# Reading an interface: a nanobody against ArcA

A lysine surrounded by aspartates and glutamates was the most distinctive residue of this site on ArcA, the aerobic respiration control protein of Gammaproteobacteria. The binder was a nanobody. All structures and binding outcomes here were computed, and none was measured.

Target sequence: MTTSPNRFNPRELTIRARNLLSRTMNLGTVSEERRSVESYKFNGWELDINSRSLIGPDGEQYKLPRSEFRAMLHFCENPGKIQSRAELLKKMTGRELKPHDRTVDVTIRRIRKHFESTPDTPEIIATIHGEGYRFCGDLED

Starting nanobody: QVQLQESGGGLVQAGGSLRLSCAASGSPIYLYDTTWYRQAPGKQREWVATMTDRGRTYYASSVEGRFTLSRDNAKNTVYLQMNSLKPEDTAVYYCNLRRSILQYWGQGTQVTVSS

A model of the two together, with the target as the first chain:
């Protein structure tokens, strides 16, 4: 068995900090362009921001509905953080969570099905019982 | 216009090694994710390994530990080193370069592993 060492670790926080720290004041135009994110890559997958697509290591491309895309973008922007259902619904749709609203859970299930198409993919979105969901992808920087 | 040329395939005995090459022209190869696929007769195309434009590598479980990706930017080429080859590795191997939704494919190179 060969495993990636990156199940959850400080790298997720380091990636966000490194993106901020990679701005240099010596090349203002280049520094501004370096803050522009065109995609997030993790575990052989890619979330392509311009096309709103999730692209697997097997080459399959999934054009994401708005809710799925917004959820994935929020996860990639906040790796390792537990996202409550209320927070996710606000990001996905702009509305507040009401009792018995299953929208987030349904959307997460649809997202997970994409990752299941590639059986070697580890758990990318984890359920944190009683709290919500967490992005556990190993983001590249 | 990006073009790919695969090479390095051939006939090899089980336990042997081959190195496949995917040489690109028309654009620097490091701008792309490079993926190897393989397809045996009568079977679906199978993902083998990916090197991202950022240099991370990922492998299918069937080849992990035996196959290794590398890149030589001066030669504009990605290599797939295949060690400890098995008869089930027999297939046509295809190189794919991808950037966002744009993809380019090579013609394929045959790998045959005899027992």
């Amino acid at each position: 068995m060969t495993t990636s060492p990156n199940r959850f670790n400080p790298r997720e926080l380091t990636i966000r900090a490194r993106n901020l720290l990679s701005r240099t004041m010596n090349l203002g135009t280049v520094s501004e362009e370096r803050r522009s994110v065109e995609s997030y890559k993790f575990n052989g997958w890619e979330l392509d921001i311009n096309s709103r697509s999730l692209i697997g290591p097997d080459g399959e491309q999934y054009k994401l509905p708005r809710s799925e895309f917004r959820a994935m973008l929020h996860f990639c922007e906040n790796p390792g953080k537990i996202q409550s259902r209320a927070e996710l619904l606000k990001k996905m749709t702009g509305r507040e969570l009401k009792p018995h609203d299953r929208t987030v859970d349904v959307t997460i299930r649809r997202i997970r099905k994409h990752f299941e198409s590639t059986p070697d993919t580890p758990e990318i979105i984890a359920t944190i019982h009683g709290e919500g969901y967490r992005f556990c992808g190993d983001l590249e920087d | 216009q990006v073009q790919l040329q695969e090479s390095g395939g051939g006939l090899v005995q089980a336990g042997g090694s081959l190195r496949l090459s995917c040489a690109a022209s028309g654009s620097p190869i490091y701008l792309y994710d490079t993926t190897w696929y393989r397809q045996a007769p009568g079977k679906q195309r199978e993902w083998v390994a990916t090197m991202t434009d950022r240099g991370r590598t990922y492998y299918a479980s069937s080849v992990e530990g035996r196959f290794t990706l590398s890149r030589d930017n001066a030669k504009n080429t990605v290599y797939l080193q295949m060690n400890s080859l098995k008869p089930e590795d027999t297939a046509v191997y295809y190189c794919n370069l991808r950037r966002s939704i744009l993809q380019y494919w090579g013609q394929g190179t045959q790998v045959t592993v005899s027992s």

Numbering runs sequentially along each chain, not by an antibody scheme. Each candidate was built on the baseline, the best design up to that point, and compared with it. Substitutions always refer to the binder.

## 1. D53Y

Asp53, in CDR2, formed a salt bridge with the target's Lys41. The predicted outcome of D53Y was a large loss of binding, and the baseline stood. No reliable complex emerged. Tyrosine removed the negative charge and added bulk, either of which could have spoiled the pairing with the lysine.

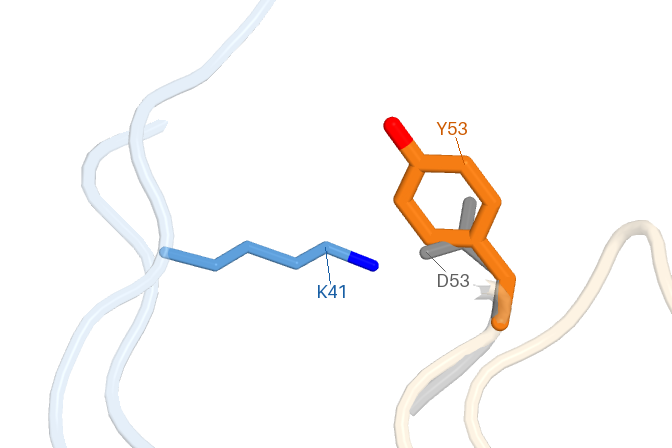
D53Y laid onto the earlier pose near target Lys41, with the old side chain gray, the new one orange and target residues blue. The close-ups each come from a single predicted structure, whose polar contacts are dashed; the text goes by what most predictions agree on, which may be fewer bonds.

## 2. R56Y

Arg56, in CDR2, made a salt bridge with the target's Asp138 and rested against its Glu140. Following R56Y, the target was predicted to be bound better, and this became the baseline.

Tyr56 still lay against Glu140 and now hydrogen-bonded to the backbone and side chain of the target's Asp141. A rigid ring with a hydroxyl apparently suited this acidic tail well enough to outweigh losing both the salt bridge and binder Tyr58's bond to the target's Asn43 backbone.

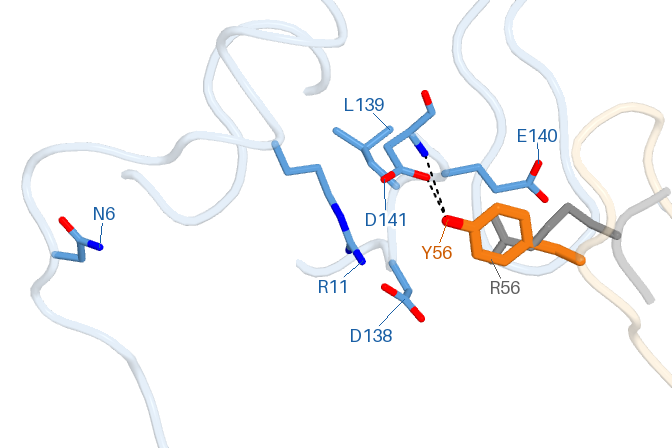
R56Y with target residues including Asp138, Glu140 and Asp141.

## 3. D33E

Asp33, in CDR1, paired with the target's Lys41 while sitting close to the like charge of its Glu46. After D33E, the modelled hold on the target was far looser, with no dependable placement, and the substitution was dropped. The charge was unchanged, so length probably mattered: an extra methylene could have carried the carboxylate past the lysine or toward Glu46.

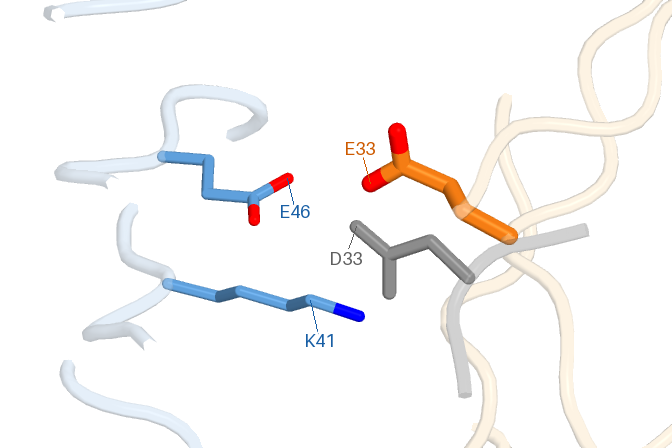
D33E with target Lys41 and Glu46.

## 4. R99S

Arg99, in CDR3, had no steady contact with the target. Once R99S was made, the predicted interaction was severely undermined, and Arg99 stayed. The binder could not be placed with any certainty, a result the contacts did not explain.

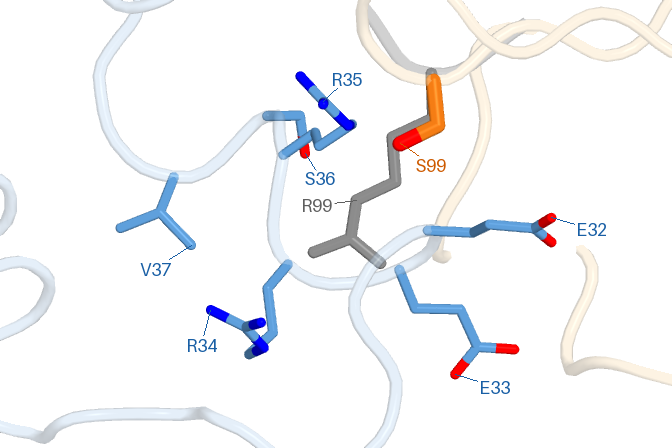
R99S laid onto the earlier pose, beside target residues Glu32 to Val37.

## 5. Y32D

Tyr32, in CDR1, also made no lasting contact. The binder bearing Y32D was predicted to engage the target less tightly and was set aside.

Asp32 did not engage the target either, but the binder moved. Its Arg54 left the target's Lys41 and bonded to the Asp141 backbone, while its Asp53 neared the target's Glu140. The cost may have been indirect, through loop shape or added negative charge near an acidic surface.

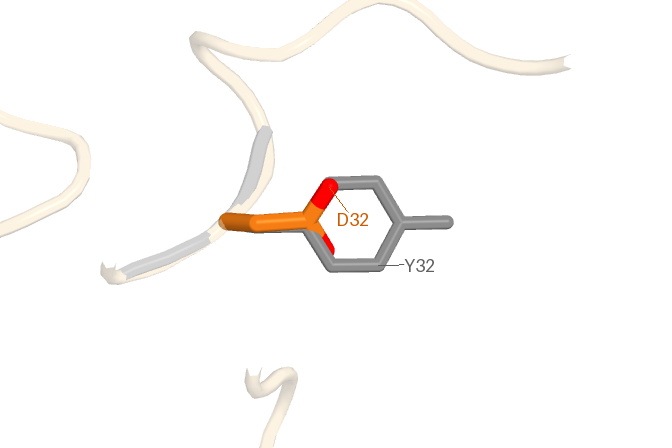
Y32D with the old binder laid onto the new pose and no target residue close enough to draw.

## 6. R99H/S100K

In CDR3, Arg99 lacked a steady partner and Ser100 hydrogen-bonded to the target's Asp48. The computed outcome of R99H/S100K was a loss of binding, so neither was kept.

His99 found no partner, whereas Lys100 formed salt bridges with the target's Glu38, Glu46 and Asp48 and a hydrogen bond with its Ser39. However, the binder repositioned, and its Tyr56 lost the target's Asp141 backbone while its Ile101 left the target's Gln61. Attractive new charge pairs did not guarantee a better interface, though neither substitution could be blamed alone.

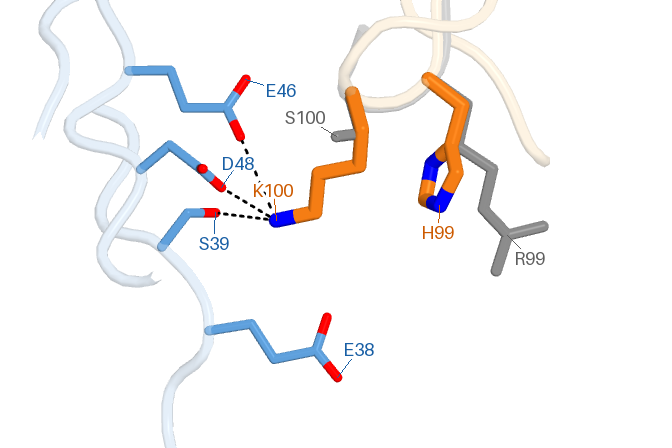
R99H/S100K with the old binder laid onto the new pose, near target Glu38, Ser39, Glu46 and Asp48.

## 7. Y56F/R99N

Tyr56 lay against the target's Glu140 and bonded to its Asp141, while Arg99 had no regular partner. Following Y56F/R99N, the target was expected to be bound far worse, and the baseline remained. No credible arrangement was found. Phenylalanine lacks tyrosine's hydrogen-bonding hydroxyl, a plausible cause, but the change at 99 could also have contributed.

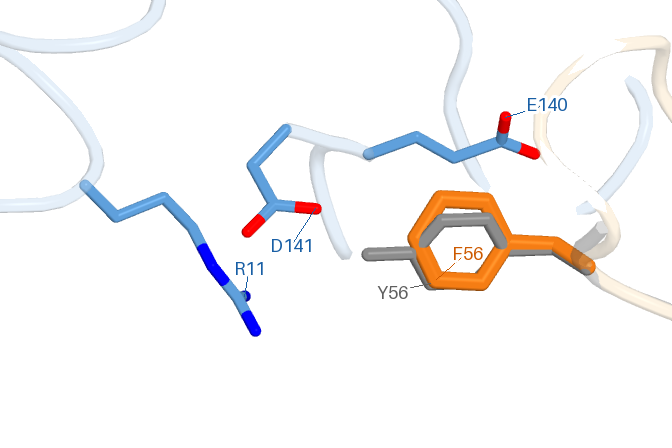
Y56F laid onto the earlier pose, near target Arg11, Glu140 and Asp141.

## 8. T35R/Q103R

Thr35, in CDR1, only grazed the target's Pro57, and Gln103, in CDR3, only grazed its Gly59. After T35R/Q103R, the binder was predicted to hold on more tightly, and both entered the baseline.

Arg35 hydrogen-bonded to the backbone of the target's Gly56 and Pro57 and lay against Gly59, while Arg103 bonded to the target's Gln61. As the binder resettled, its Trp47 and Thr50 gained bonds to the Pro57 backbone and its Tyr37 lost bonds to this turn. Arginine's reach and hydrogen-bond donors probably suited the turn's exposed carbonyls, although this candidate could not apportion credit.

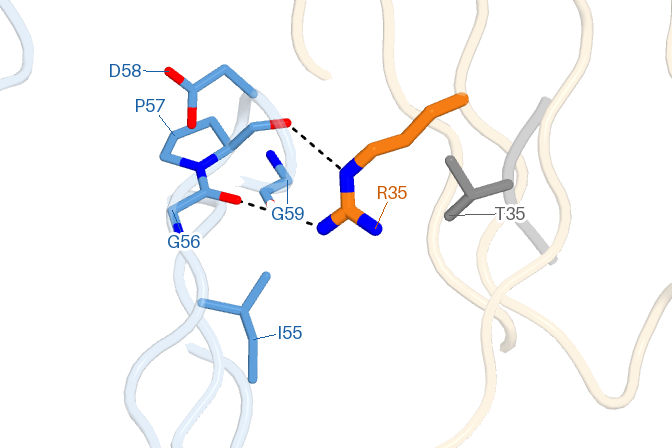
T35R with target residues Ile55 to Gly59.

## 9. D33H/R103Q

Asp33 still paired with the target's Lys41 near Glu46, and Arg103 bonded to the target's Gln61. Once D33H/R103Q was made, the modelled interaction was badly undermined, leaving no trustworthy complex, and both were discarded. Gln103 had been tolerated earlier, so suspicion fell on histidine, which could not replace the salt bridge. The two effects were not separated.

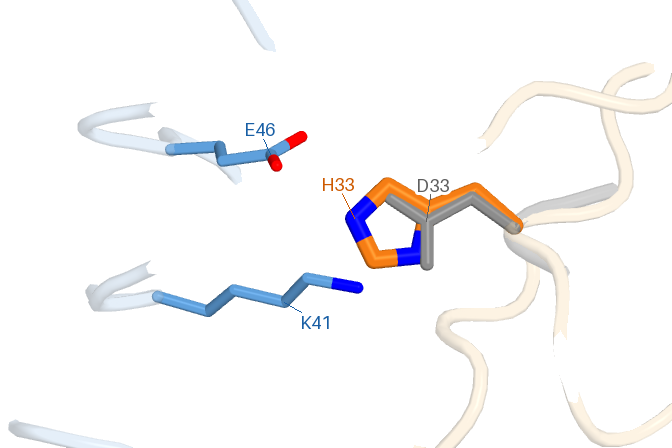
D33H laid onto the earlier pose, near target Lys41 and Glu46.

## 10. R54N

Arg54, in CDR2, bonded to the backbone of the target's Glu140 and leaned against its Asp141. The binder bearing R54N was predicted to engage the target far less tightly, with no well-defined position, and Arg54 was retained. Asparagine probably lacked the reach and positive charge that suited the acidic tail.

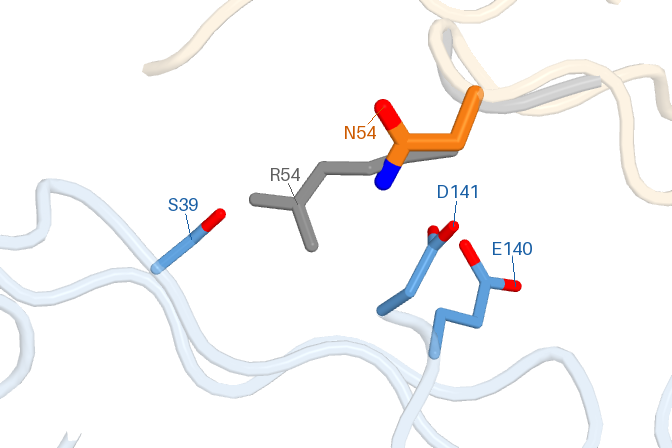
R54N laid onto the earlier pose, near target Ser39, Glu140 and Asp141.

## 11. Y56K/T57V

In this baseline Tyr56 rested on the target's Glu140, and neighbouring Thr57 brushed its Thr3. The predicted outcome of Y56K/T57V was a large loss of binding, and the pair was rejected.

In an altered pose, Lys56 kept the Glu140 contact and made a salt bridge with the target's Asp138, while Val57 touched nothing consistently. As with the original arginine, a flexible cation may have served less well than tyrosine, but valine's share was unknown.

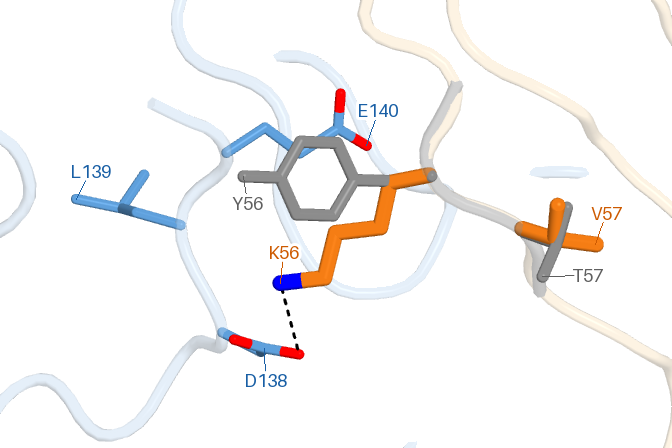
Y56K/T57V with the old binder laid onto the new pose, near target Asp138, Leu139 and Glu140.

## 12. I29V

Ile29, in CDR1, had no persistent target contact. Following I29V, the target was predicted to be bound about as well as before, and the baseline was unchanged. Val29 also stayed clear, although the binder shifted and its Arg54 gained a bond to the target's Asp141 backbone. Trimming a methyl group away from the interface evidently mattered little.

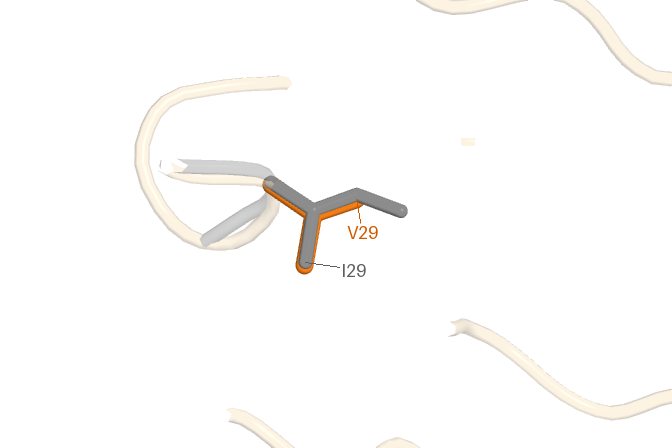
I29V with the old binder laid onto the new pose and no target residue near enough to show.

## 13. R98S

Arg98, in CDR3, lay against the target's Ile55 and hydrogen-bonded to its Gly59 backbone and Gln61. After R98S, the computed hold on the target was tighter, making this the baseline.

Ser98 made no steady contact. The binder adjusted, its Arg103 releasing the target's Gln61 and its Arg54 reaching the target's Asp141 backbone. These contacts did not readily explain the gain; perhaps removing an arginine eased crowding near binder Arg35.

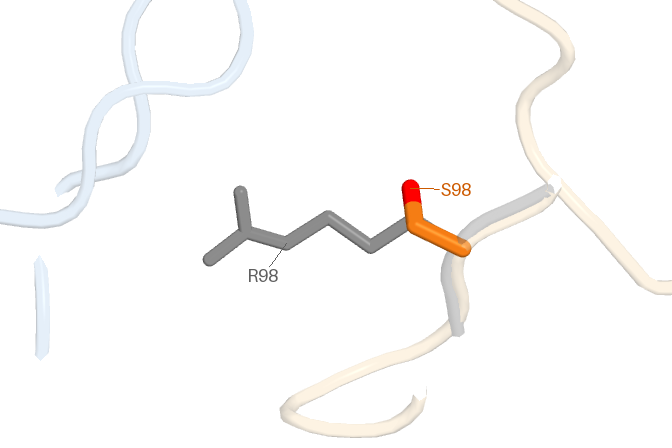
R98S with the old binder laid onto the new pose and no target residue within drawing distance.

## 14. S100D

Ser100 hydrogen-bonded to the target's Asp48. Once S100D was made, the predicted interaction was undermined, so serine stayed.

Asp100 put a negative charge beside Asp48, and the likely repulsion offered a simple explanation. The binder also moved, its Arg99 losing a salt bridge it had acquired with the target's Glu38 and its Arg54 losing the target's Asp141 backbone.

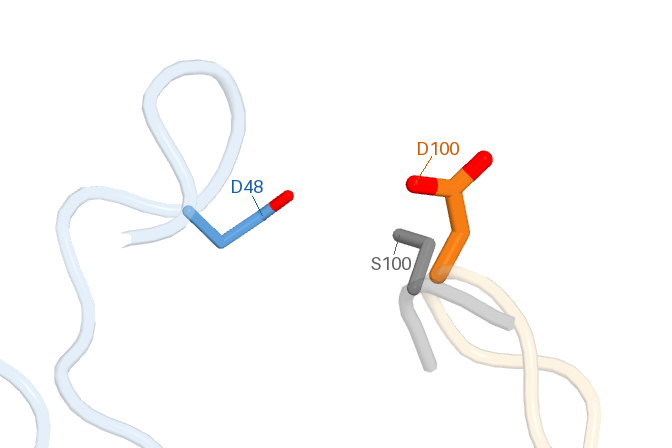
S100D with the old binder laid onto the new pose, beside target Asp48.

## 15. Y58R

Tyr58, in CDR2, covered the target's Asn43 and Gly44 and hydrogen-bonded to its Glu140. The binder bearing Y58R was expected to engage the target far less tightly and was not kept.

In the shifted complex, Arg58 bonded only to the Asn43 backbone. Tyrosine had probably done a job arginine could not, laying a flat ring over one loop while its hydroxyl reached the tail.

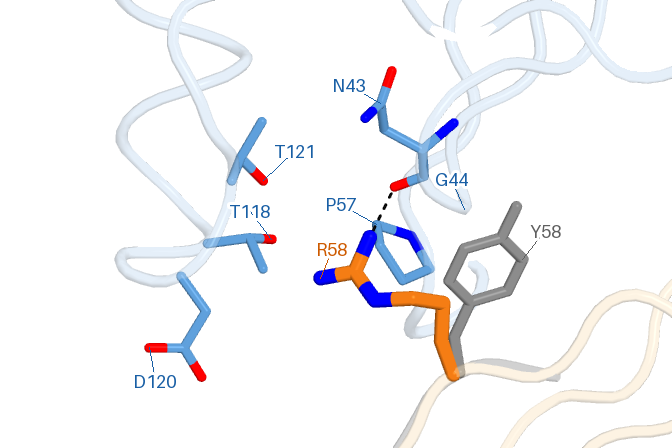
Y58R with the old binder laid onto the new pose, near target residues including Asn43, Gly44 and Pro57.

## 16. R35T

Arg35 bonded to the backbone of the target's Gly56 and Pro57 and lay against Gly59. The modelled outcome of R35T was a large loss of binding, with no convincing complex, so Arg35 remained. This reversal isolated position 35 and suggested that the baseline depended on arginine reaching the turn, which threonine was too short to do.

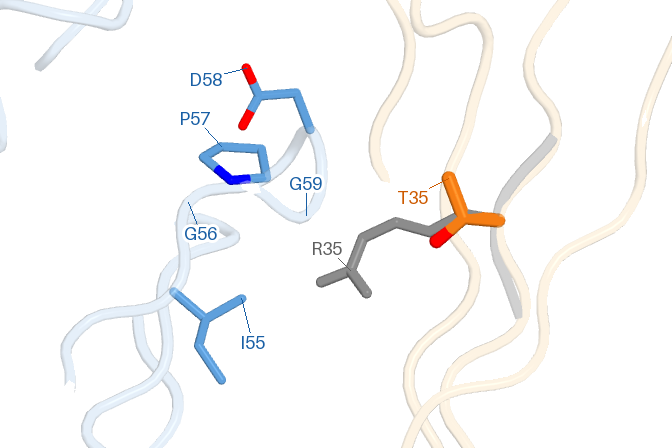
R35T laid onto the earlier pose, beside target residues Ile55 to Gly59.

## 17. T50I/R99N

Thr50, in CDR2, bonded to the backbone of the target's Pro57, and Arg99 now paired with the target's Glu38. Following T50I/R99N, the target was predicted to be bound better, and both joined the baseline.

Ile50 lightly contacted the target's Gly44 and Pro57, and Asn99 had no steady partner. With the binder reseated, its Arg35 pressed against Pro57 and its Ser61 bonded to the target's Asp120, while its Ser100 let go of the target's Asp48. A nonpolar neighbour may have suited the proline, but neither substitution was isolated. Asn99 was tolerated here, which pointed back toward Phe56 as the problem in candidate 7.

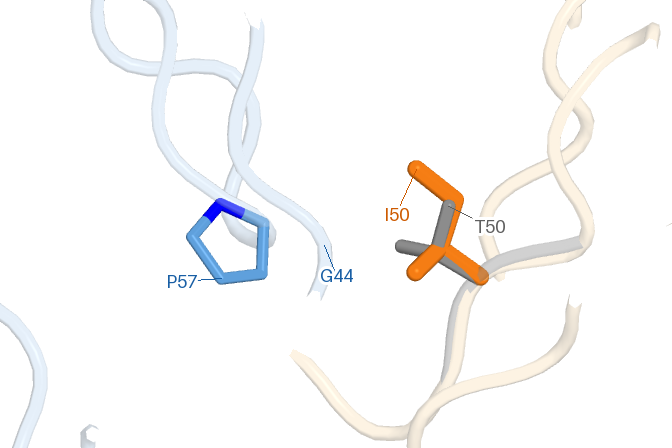
T50I with the old binder laid onto the new pose, near target Gly44 and Pro57.

## 18. T52A/D53N

In CDR2, Thr52 touched and hydrogen-bonded to the target's Glu140, and Asp53 paired with its Lys41. After T52A/D53N, the predicted hold on the target was far looser, and neither was adopted.

Ala52 scarcely reached Glu140, and Asn53 offered Lys41 only a neutral hydrogen bond. The binder moved, costing its Arg35 and Trp47 some contact with the target's Pro57 turn. Losing the hydroxyl, the charge or both probably accounted for the decline.

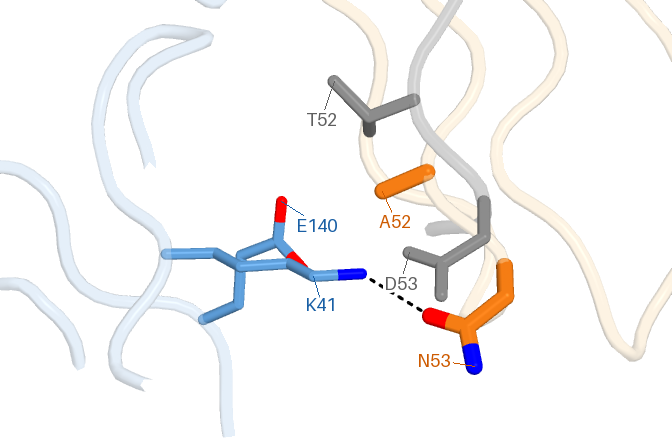
T52A/D53N with target Lys41 and Glu140.

## What the predictions favored

The best design was candidate 17, carrying T35R/T50I/R56Y/R98S/R99N/Q103R. Its interface was confidently modelled, and it was predicted to bind far better than the starting nanobody.

Final nanobody: QVQLQESGGGLVQAGGSLRLSCAASGSPIYLYDTRWYRQAPGKQREWVAIMTDRGYTYYASSVEGRFTLSRDNAKNTVYLQMNSLKPEDTAVYYCNLSNSILRYWGQGTQVTVSS

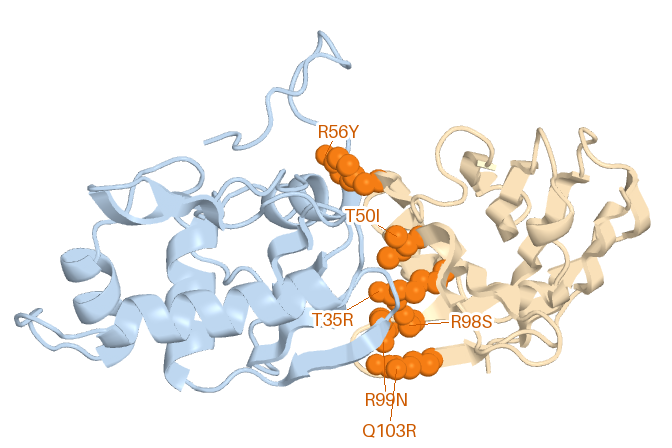
The whole final complex, with the target pale blue, the binder pale orange and side chains that differ from the start as orange spheres.

At the target's Lys41, the predictions favored short acids, the binder's Asp33 and Asp53. At the target's Glu140 and Asp141, they favored hydroxyl-bearing side chains, binder Thr52, Tyr56 and Tyr58, together with the long, basic Arg54. Tyr58's ring also covered the target's Asn43 and Gly44.

The target's turn from Gly56 to Gly59 called for a long hydrogen-bond donor, binder Arg35. The framework aromatics Tyr37 and Trp47 flanked that turn and Ser61 met the target's Asp120, although these were never varied. In CDR3, small serines were preferred at 98 and 100, while position 99 seemed to depend on context.

The predictions argued against lengthening Asp33, removing either acid beside the target's Lys41, shortening Arg35 or Arg54, and adding acids at 32 or 100. They also discouraged trading the CDR2 tyrosines for basic residues simply because the target surface was acidic.